# A nanobody against Branchiostoma DCDC2

The starting design was a nanobody that lay against the DCDC2 protein of Branchiostoma, using all three complementarity-determining regions (CDRs) and part of its framework. All structures and outcomes described here were computed, and none was measured.

Target sequence, possibly a single domain: MSSLQAAQAVRTVHIHKNGDKFQDPKKFVVNQRQCPDMDTFLDEVTKKMGPTSRGPLRRIHTPNTGHQVPHLQDLQPGQHYVAAGNERFEKMK

Starting nanobody: QVQLVESGGGLVQAGGSLRLSCAASGFTFNVLGMYWYRQAPGKEREWVAAIIKKSGTLRYADSVKGRFTISRDNAKNTVYLQMNSLKPEDTAVYYCNVDERLPNGYVEDYWGQGTQVTVSA

Modelled complex:
């Protein structure tokens, strides 16, 4: 395990709730030693930010293009992402 | 092939109860959760209740909290929605929904055909 990989095992990201122009994004610390996968992470995001009218948050999207981010290790430090329930991605302004 | 079949809908008077069932089959990957949604005429589909498979956490929309209970029977691979103290505003088609994480990491979801619930005053 490289020192760079060890440094990136703990990182902070900013999560926006899809379609919610009134709620500010929230910071989350991603520690992959404590949080092994995306589904565990999204359960925590749902607890903190609440569900949408379409339910618990189950997908993470890139903010500009709306690509689904499939794996927790793909989240980059300092970056902004959009969490969505069972609805289509809505581009942020 | 994933299949979801809802049953148990019907006509009931306000204050009454119904129990919806969703029989699920054909899953080959990692099921993430089981959900109930509803859609009233002229309105968008809305979430009602969820079971998160991994944690067992139960979640409810505010409009049904305290009146509806989601549960499952793993032996029958069936999810239930017990609806008590029904109100006319609960009138809707109720849908079962399940999501799973595919091997490539993407989430897919599946829907049943729905079952009509009508609550008369």
């Amino acid at each position: 395990m490289s020192s760079l990989q060890a440094a990136q095992a703990v990182r902070t990201v900013h999560i926006h709730k899809n379609g919610d122009k009134f709620q500010d994004p929230k910071k989350f610390v991603v520690n992959q030693r404590q949080c092994p996968d995306m589904d565990t992470f999204l359960d925590e995001v749902t607890k903190k930010m609440g569900p949408t009218s379409r339910g618990p948050l189950r997908r993470i999207h890139t903010p500009n293009t709306g690509h689904q981010v499939p794996h927790l290790q793909d989240l980059q430090p300092g970056q902004h992402y959009v969490a969505a329930g069972n609805e289509r991605f809505e581009k942020m302004k | 092939q994933v299949q979801l079949v809802e049953s148990g809908g019907g006509l009931v008077q306000a204050g009454g109860s119904l129990r919806l069932s969703c029989a699920a089959s054909g899953f080959t990957f990692n099921v993430l959760g089981m959900y109930w949604y509803r859609q009233a005429p002229g309105k968008e589909r809305e979430w009602v209740a969820a079971i998160i498979k991994k944690s067992g956490t139960l979640r409810y929309a505010d409009s049904v909290k305290g009146r509806f209970t989601i549960s499952r029977d793993n032996a029958k691979n069936t999810v239930y929605l017990q609806m008590n103290s029904l109100k006319p505003e609960d009138t809707a088609v109720y849908y079962c929904n399940v999501d799973e994480r595919l091997p490539n990491g993407y989430v897919e979801d599946y829907w049943g055909q729905g079952t009509q619930v009508t609550v008369s005053a």

Residues are numbered sequentially along each chain, not by an antibody scheme. The binder's framework residues Y37 and W47, with Y35 of CDR1, covered the target stretch from P51 to R58. CDR2 faced the target's acidic D37 and D43. In CDR3, D99 formed a salt bridge with target R58, R101 formed one with target D39, and Y106 rested on target Q68 and P70.

Each round was compared with the reference, meaning the best design up to that point.

## CDR3 and the target's P56 loop

Round 1 combined R101N, Y106Q and D109Y in CDR3, and predicted binding was greatly reduced. The mutations removed the charges that had paired with target D39 and R59, along with the ring beside target P70. The variant could not be placed reliably on the target, and no single mutation could be blamed.

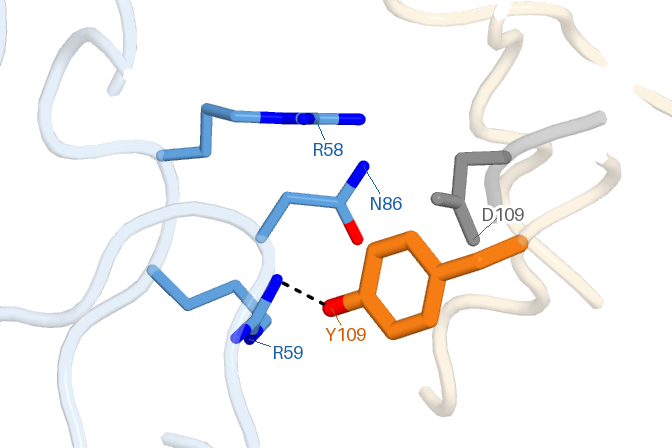
D109Y near target R58, R59 and N86, with the old side chain in gray, the new one in orange and target residues in blue. Throughout, dashed lines are the polar contacts of just the one model drawn; some don't hold up in repeat predictions, and the text doesn't count them.

Round 2 made A50E in CDR2, giving what was expected to be a weaker binder. Both alanine and glutamate lay against target P56, but binder W47 lost its contact with target R54. A proline ring offers a carboxylate no partner, so the larger, charged side chain probably suited this spot poorly.

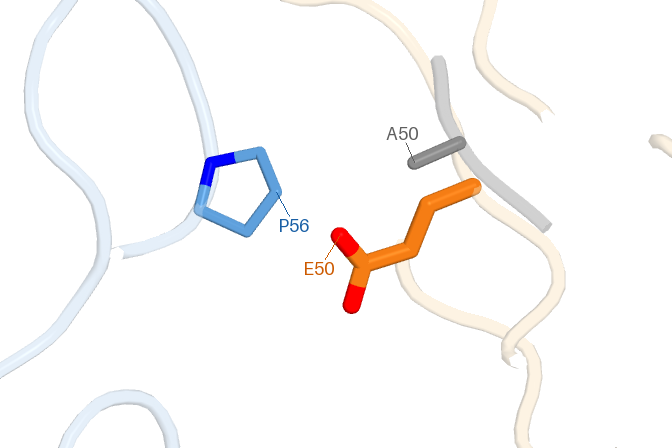
A50E beside target P56.

In round 3, R101Y alone reduced predicted binding. The arginine had lain along target M38 and D39, paired with the charge of D39 and hydrogen-bonded to the backbone of P70. Tyrosine only grazed target H71, and contacts shifted elsewhere. The site appeared to need the reach and positive charge of arginine.

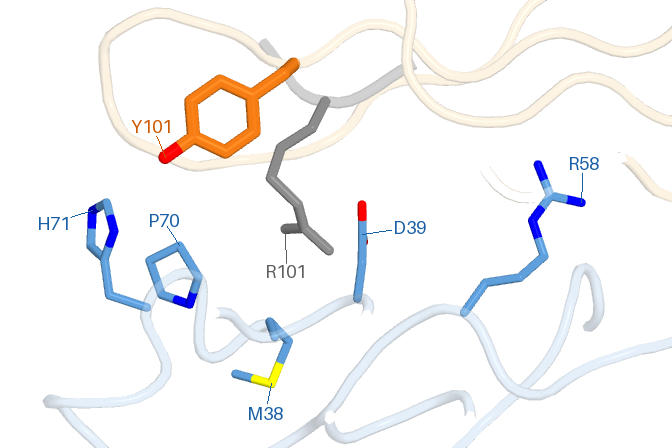
R101Y with target M38, D39, R58, P70 and H71.

Round 4 introduced G105T in CDR3, and predicted binding was reduced. Glycine had only skirted target Q68, P70 and H71, whereas threonine settled against P70 and H71. However, the salt bridge from binder E44 to target R54 disappeared, as did contacts with target T40 and M38. The local gain may have shifted the rest of the interface.

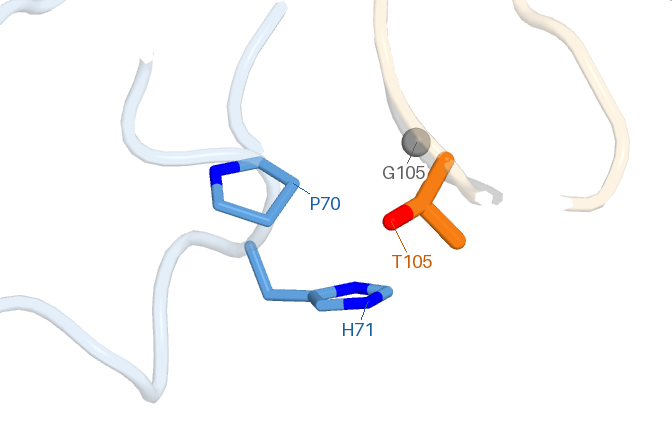
G105T beside target P70 and H71.

G105Y, in round 5, was also expected to be a weaker binder. No dependable model of the complex emerged. Tyrosine may have crowded the target's P70 loop, or CDR3 may have needed the backbone freedom of glycine.

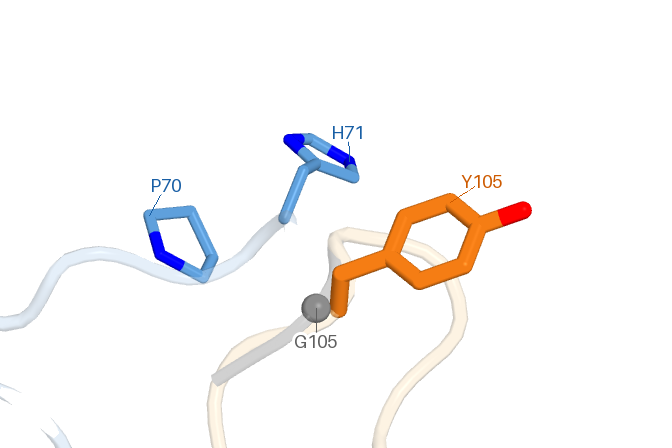
G105Y beside target P70 and H71.

## The acidic helix and target R58

Round 6 made S55T in CDR2, and predicted binding improved. Serine had hardly reached D43 on the target helix. Threonine both lay against it and hydrogen-bonded to it, and binder T57 gained a hydrogen bond to D43 too, although bonds to target S53 and T40 were lost. The added methyl group plausibly held the hydroxyl toward the carboxylate. This variant became the reference.

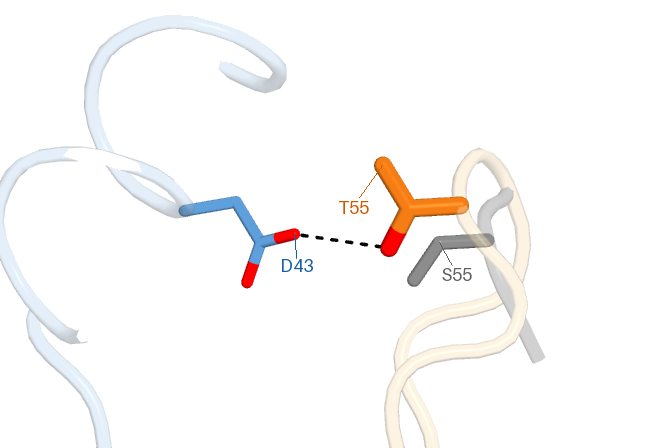
S55T beside target D43.

With N97P in CDR3, round 7 left predicted binding essentially unchanged. Asparagine had hydrogen-bonded to target R58, while proline made no lasting contact. Binder Y35 and Y37 also let go of R58, but Y37 engaged target N86, perhaps in compensation. The mutation was not kept.

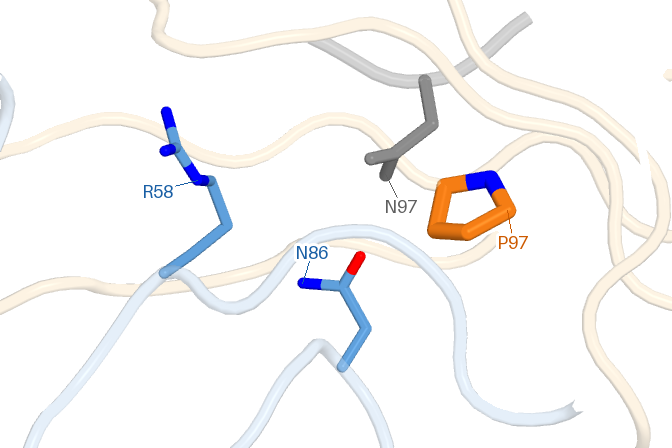
N97P with target R58 and N86.

Round 8 joined L32D and Y35F in CDR1 with R101T in CDR3, and the result was expected to be a much weaker binder. Its position on the target was uncertain. L32D put a negative charge where leucine had touched target D39, R101T removed the positive partner of D39, and Y35F deleted a hydroxyl. Repulsion was a plausible cause, but the effects could not be separated.

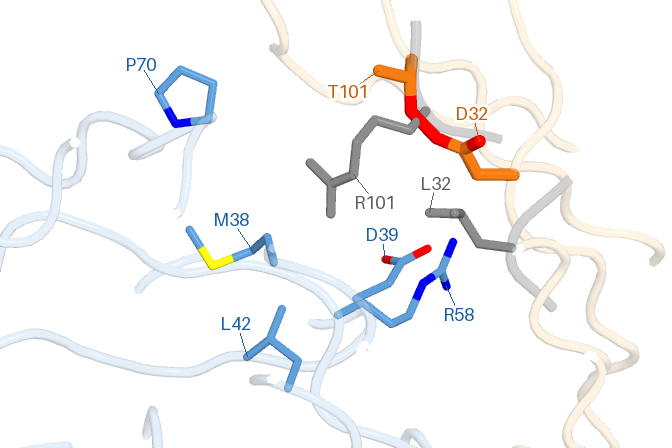
R101T and L32D with target M38, D39, L42, R58 and P70.

## Around target P70 and P56

In round 9, G105L greatly reduced predicted binding. No reliable arrangement of the complex was found, so contacts could not explain the loss. Threonine, tyrosine and leucine had all fared worse than glycine, suggesting that this part of CDR3 needed its small size or flexibility.

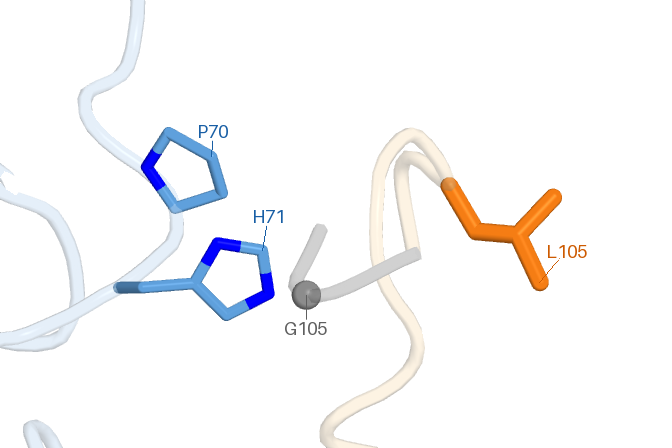
G105L, laid onto the earlier design's pose, beside target P70 and H71.

Round 10 tried Y35I in CDR1, and predicted binding was reduced. The tyrosine had rested on target P56 and R58, which isoleucine scarcely reached. Binder T55 and T57 also lost their hydrogen bonds to target D43, though backbone bonds appeared elsewhere. The broad ring probably helped seat the neighbouring CDR2 as well as making its own contacts.

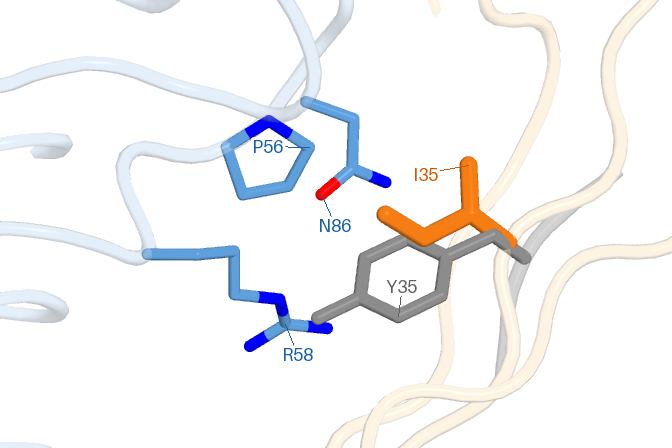
Y35I with target P56, R58 and N86.

Round 11 combined R59E in CDR2 with R101Y and Y106H in CDR3. Predicted binding was sharply reduced, and the complex could not be modelled with confidence. Binder R59 had formed a salt bridge with target D43 and touched T46, K47 and P56, so glutamate may have been repelled by D43. R101Y had already been harmful alone, leaving the share of the other mutations unknown.

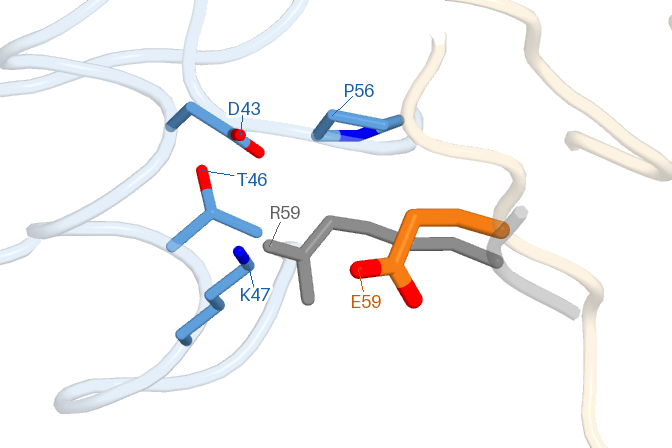
Binder mutation R59E with target D43, T46, K47 and P56.

After Y106L in round 12, predicted binding was about the same. Leucine covered target Q68 and P70 as tyrosine had, so the aromatic ring and its hydroxyl seemed dispensable. The reference retained tyrosine.

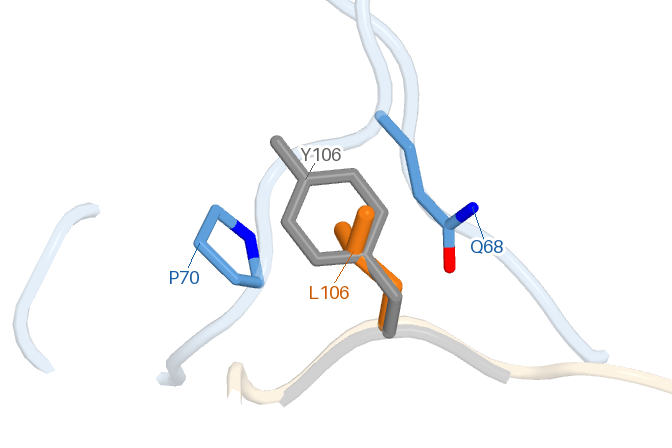
Y106L beside target Q68 and P70.

## The helix face and the CDR3 edge

Round 13 made L32F in CDR1, giving what was expected to be a stronger binder. Leucine had touched target D39, whereas phenylalanine spanned D39 and R58. A flat ring can lie well against an arginine side chain, which may explain the gain. Binder N104 also acquired a backbone hydrogen bond to target H71, while R101 lost its bond to target P70. L32F joined S55T in the reference.

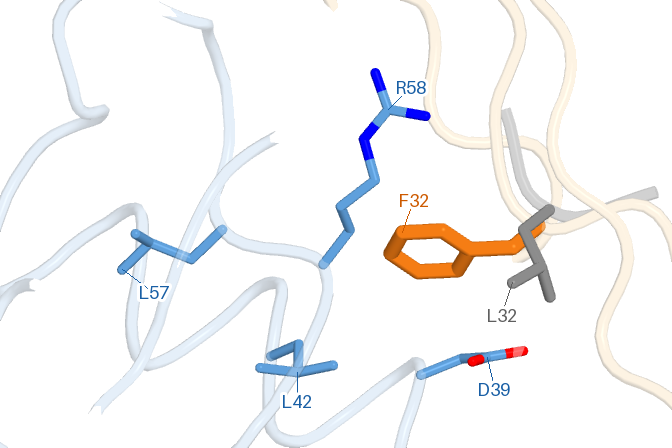
L32F with target D39, L42, L57 and R58.

Y106N, in round 14, left predicted binding effectively unchanged. Asparagine made only glancing contact with target Q68 and P70, and the links from binder N104 to target H71 and from binder D109 to target R59 were lost. This edge apparently contributed little, and the mutation was not carried forward.

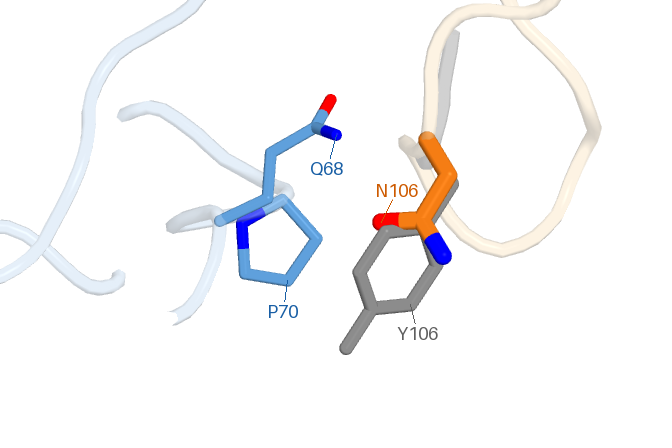
Y106N beside target Q68 and P70.

Round 15 brought together I52R and T57S in CDR2 and N104S in CDR3, and predicted binding improved. Isoleucine had merely rested against target D43, but arginine formed a salt bridge with it and a hydrogen bond to the backbone of target L57. The serines preserved the existing bonds to target D43 and H71, and binder F32 now reached target L42. The largest change in contacts lay at position 52, although this round could not apportion credit. All three mutations entered the reference.

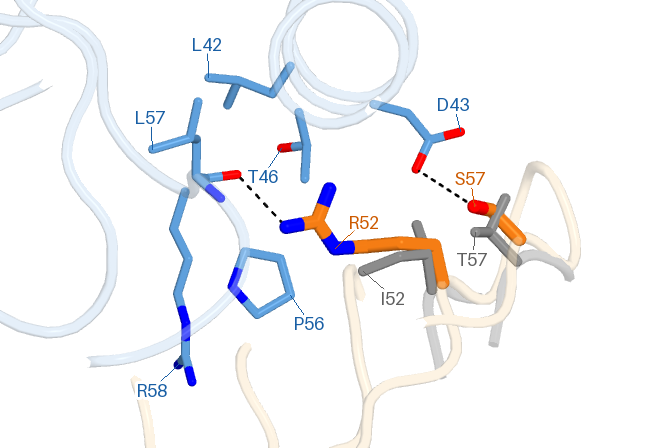
I52R and T57S with target L42, D43, T46, P56, L57 and R58.

In round 16, R52N reduced predicted binding. The shorter, neutral asparagine only brushed target D39 and D43, giving up the salt bridge and the bond to target L57. Binder F32 also lost contact with target L42 and R58. Because both serines remained, this comparison supported a contribution from the arginine itself.

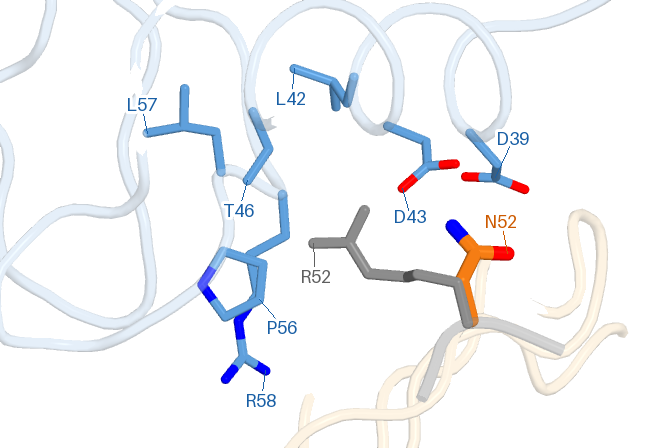
R52N among target residues including D39, D43 and L57.

Round 17 introduced E108T in CDR3, with no appreciable change in predicted binding. Neither side chain held a persistent contact with the target. Binder S57 lost its hydrogen bond to target D43 while R52 gained packing there, and the reference stayed as it was.

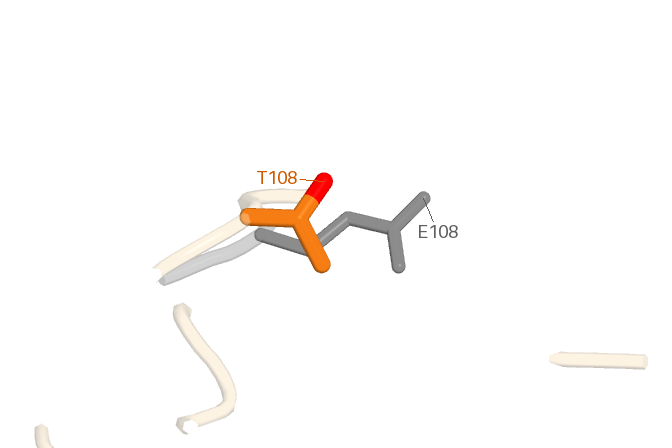
E108T, with no target residue near enough to be drawn.

Round 18 made F32Y, and the variant was expected to be a weaker binder. Tyrosine stayed against target D39 and R58 and added a hydrogen bond to the D39 backbone, but it no longer touched target L42. The bond from binder S57 to target D43 also disappeared. Accommodating the hydroxyl may have drawn the ring away from a useful nonpolar contact, and phenylalanine was retained.

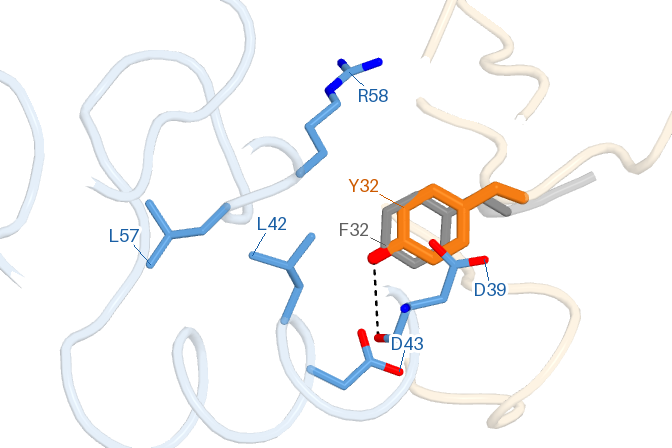
F32Y with target D39, L42, D43, L57 and R58.

## The whole interface

The best design was the reference from round 15, carrying L32F, I52R, S55T, T57S and N104S. It was expected to be a much stronger binder than the starting nanobody, and its interface was modelled with confidence.

Final nanobody: QVQLVESGGGLVQAGGSLRLSCAASGFTFNVFGMYWYRQAPGKEREWVAAIRKKTGSLRYADSVKGRFTISRDNAKNTVYLQMNSLKPEDTAVYYCNVDERLPSGYVEDYWGQGTQVTVSA

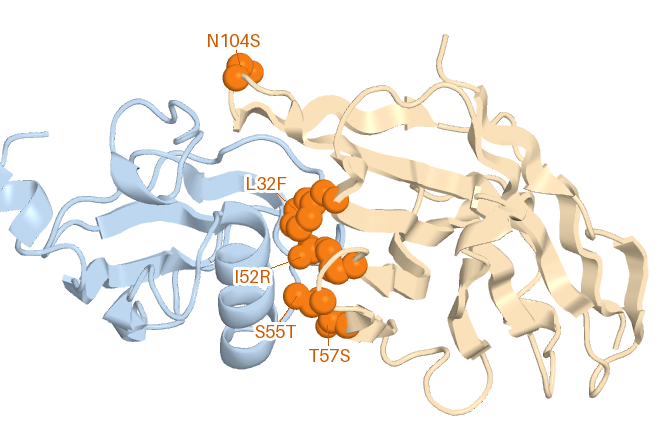
The final complex, with the target in pale blue, the binder in pale orange and the side chains that differ from the start as orange spheres.

The predictions favored a binder that met the target's acidic patch with positive charges and hydrogen-bond donors. Binder R101 paired with target D39 and binder R52 with target D43, and replacing either alone reduced predicted binding. The small hydroxyl side chains of T55 and S57 also engaged target D43, while K54 paired with target D37.

Beside these charges, the predictions favored aromatic rings: phenylalanine at binder position 32, against target D39, L42 and R58, and tyrosine at 35, over target P56 and R58. Binder Y37, W47 and D99 also held the target stretch from P51 to R58, but were never varied. Binder positions 97, 106 and 108 tolerated the single mutations tried.

The changes to avoid in the binder, by these predictions, were removing the arginine at 52 or 101, replacing the small A50 with glutamate, exchanging Y35 for isoleucine, adding a hydroxyl to F32, and putting a larger residue in place of G105.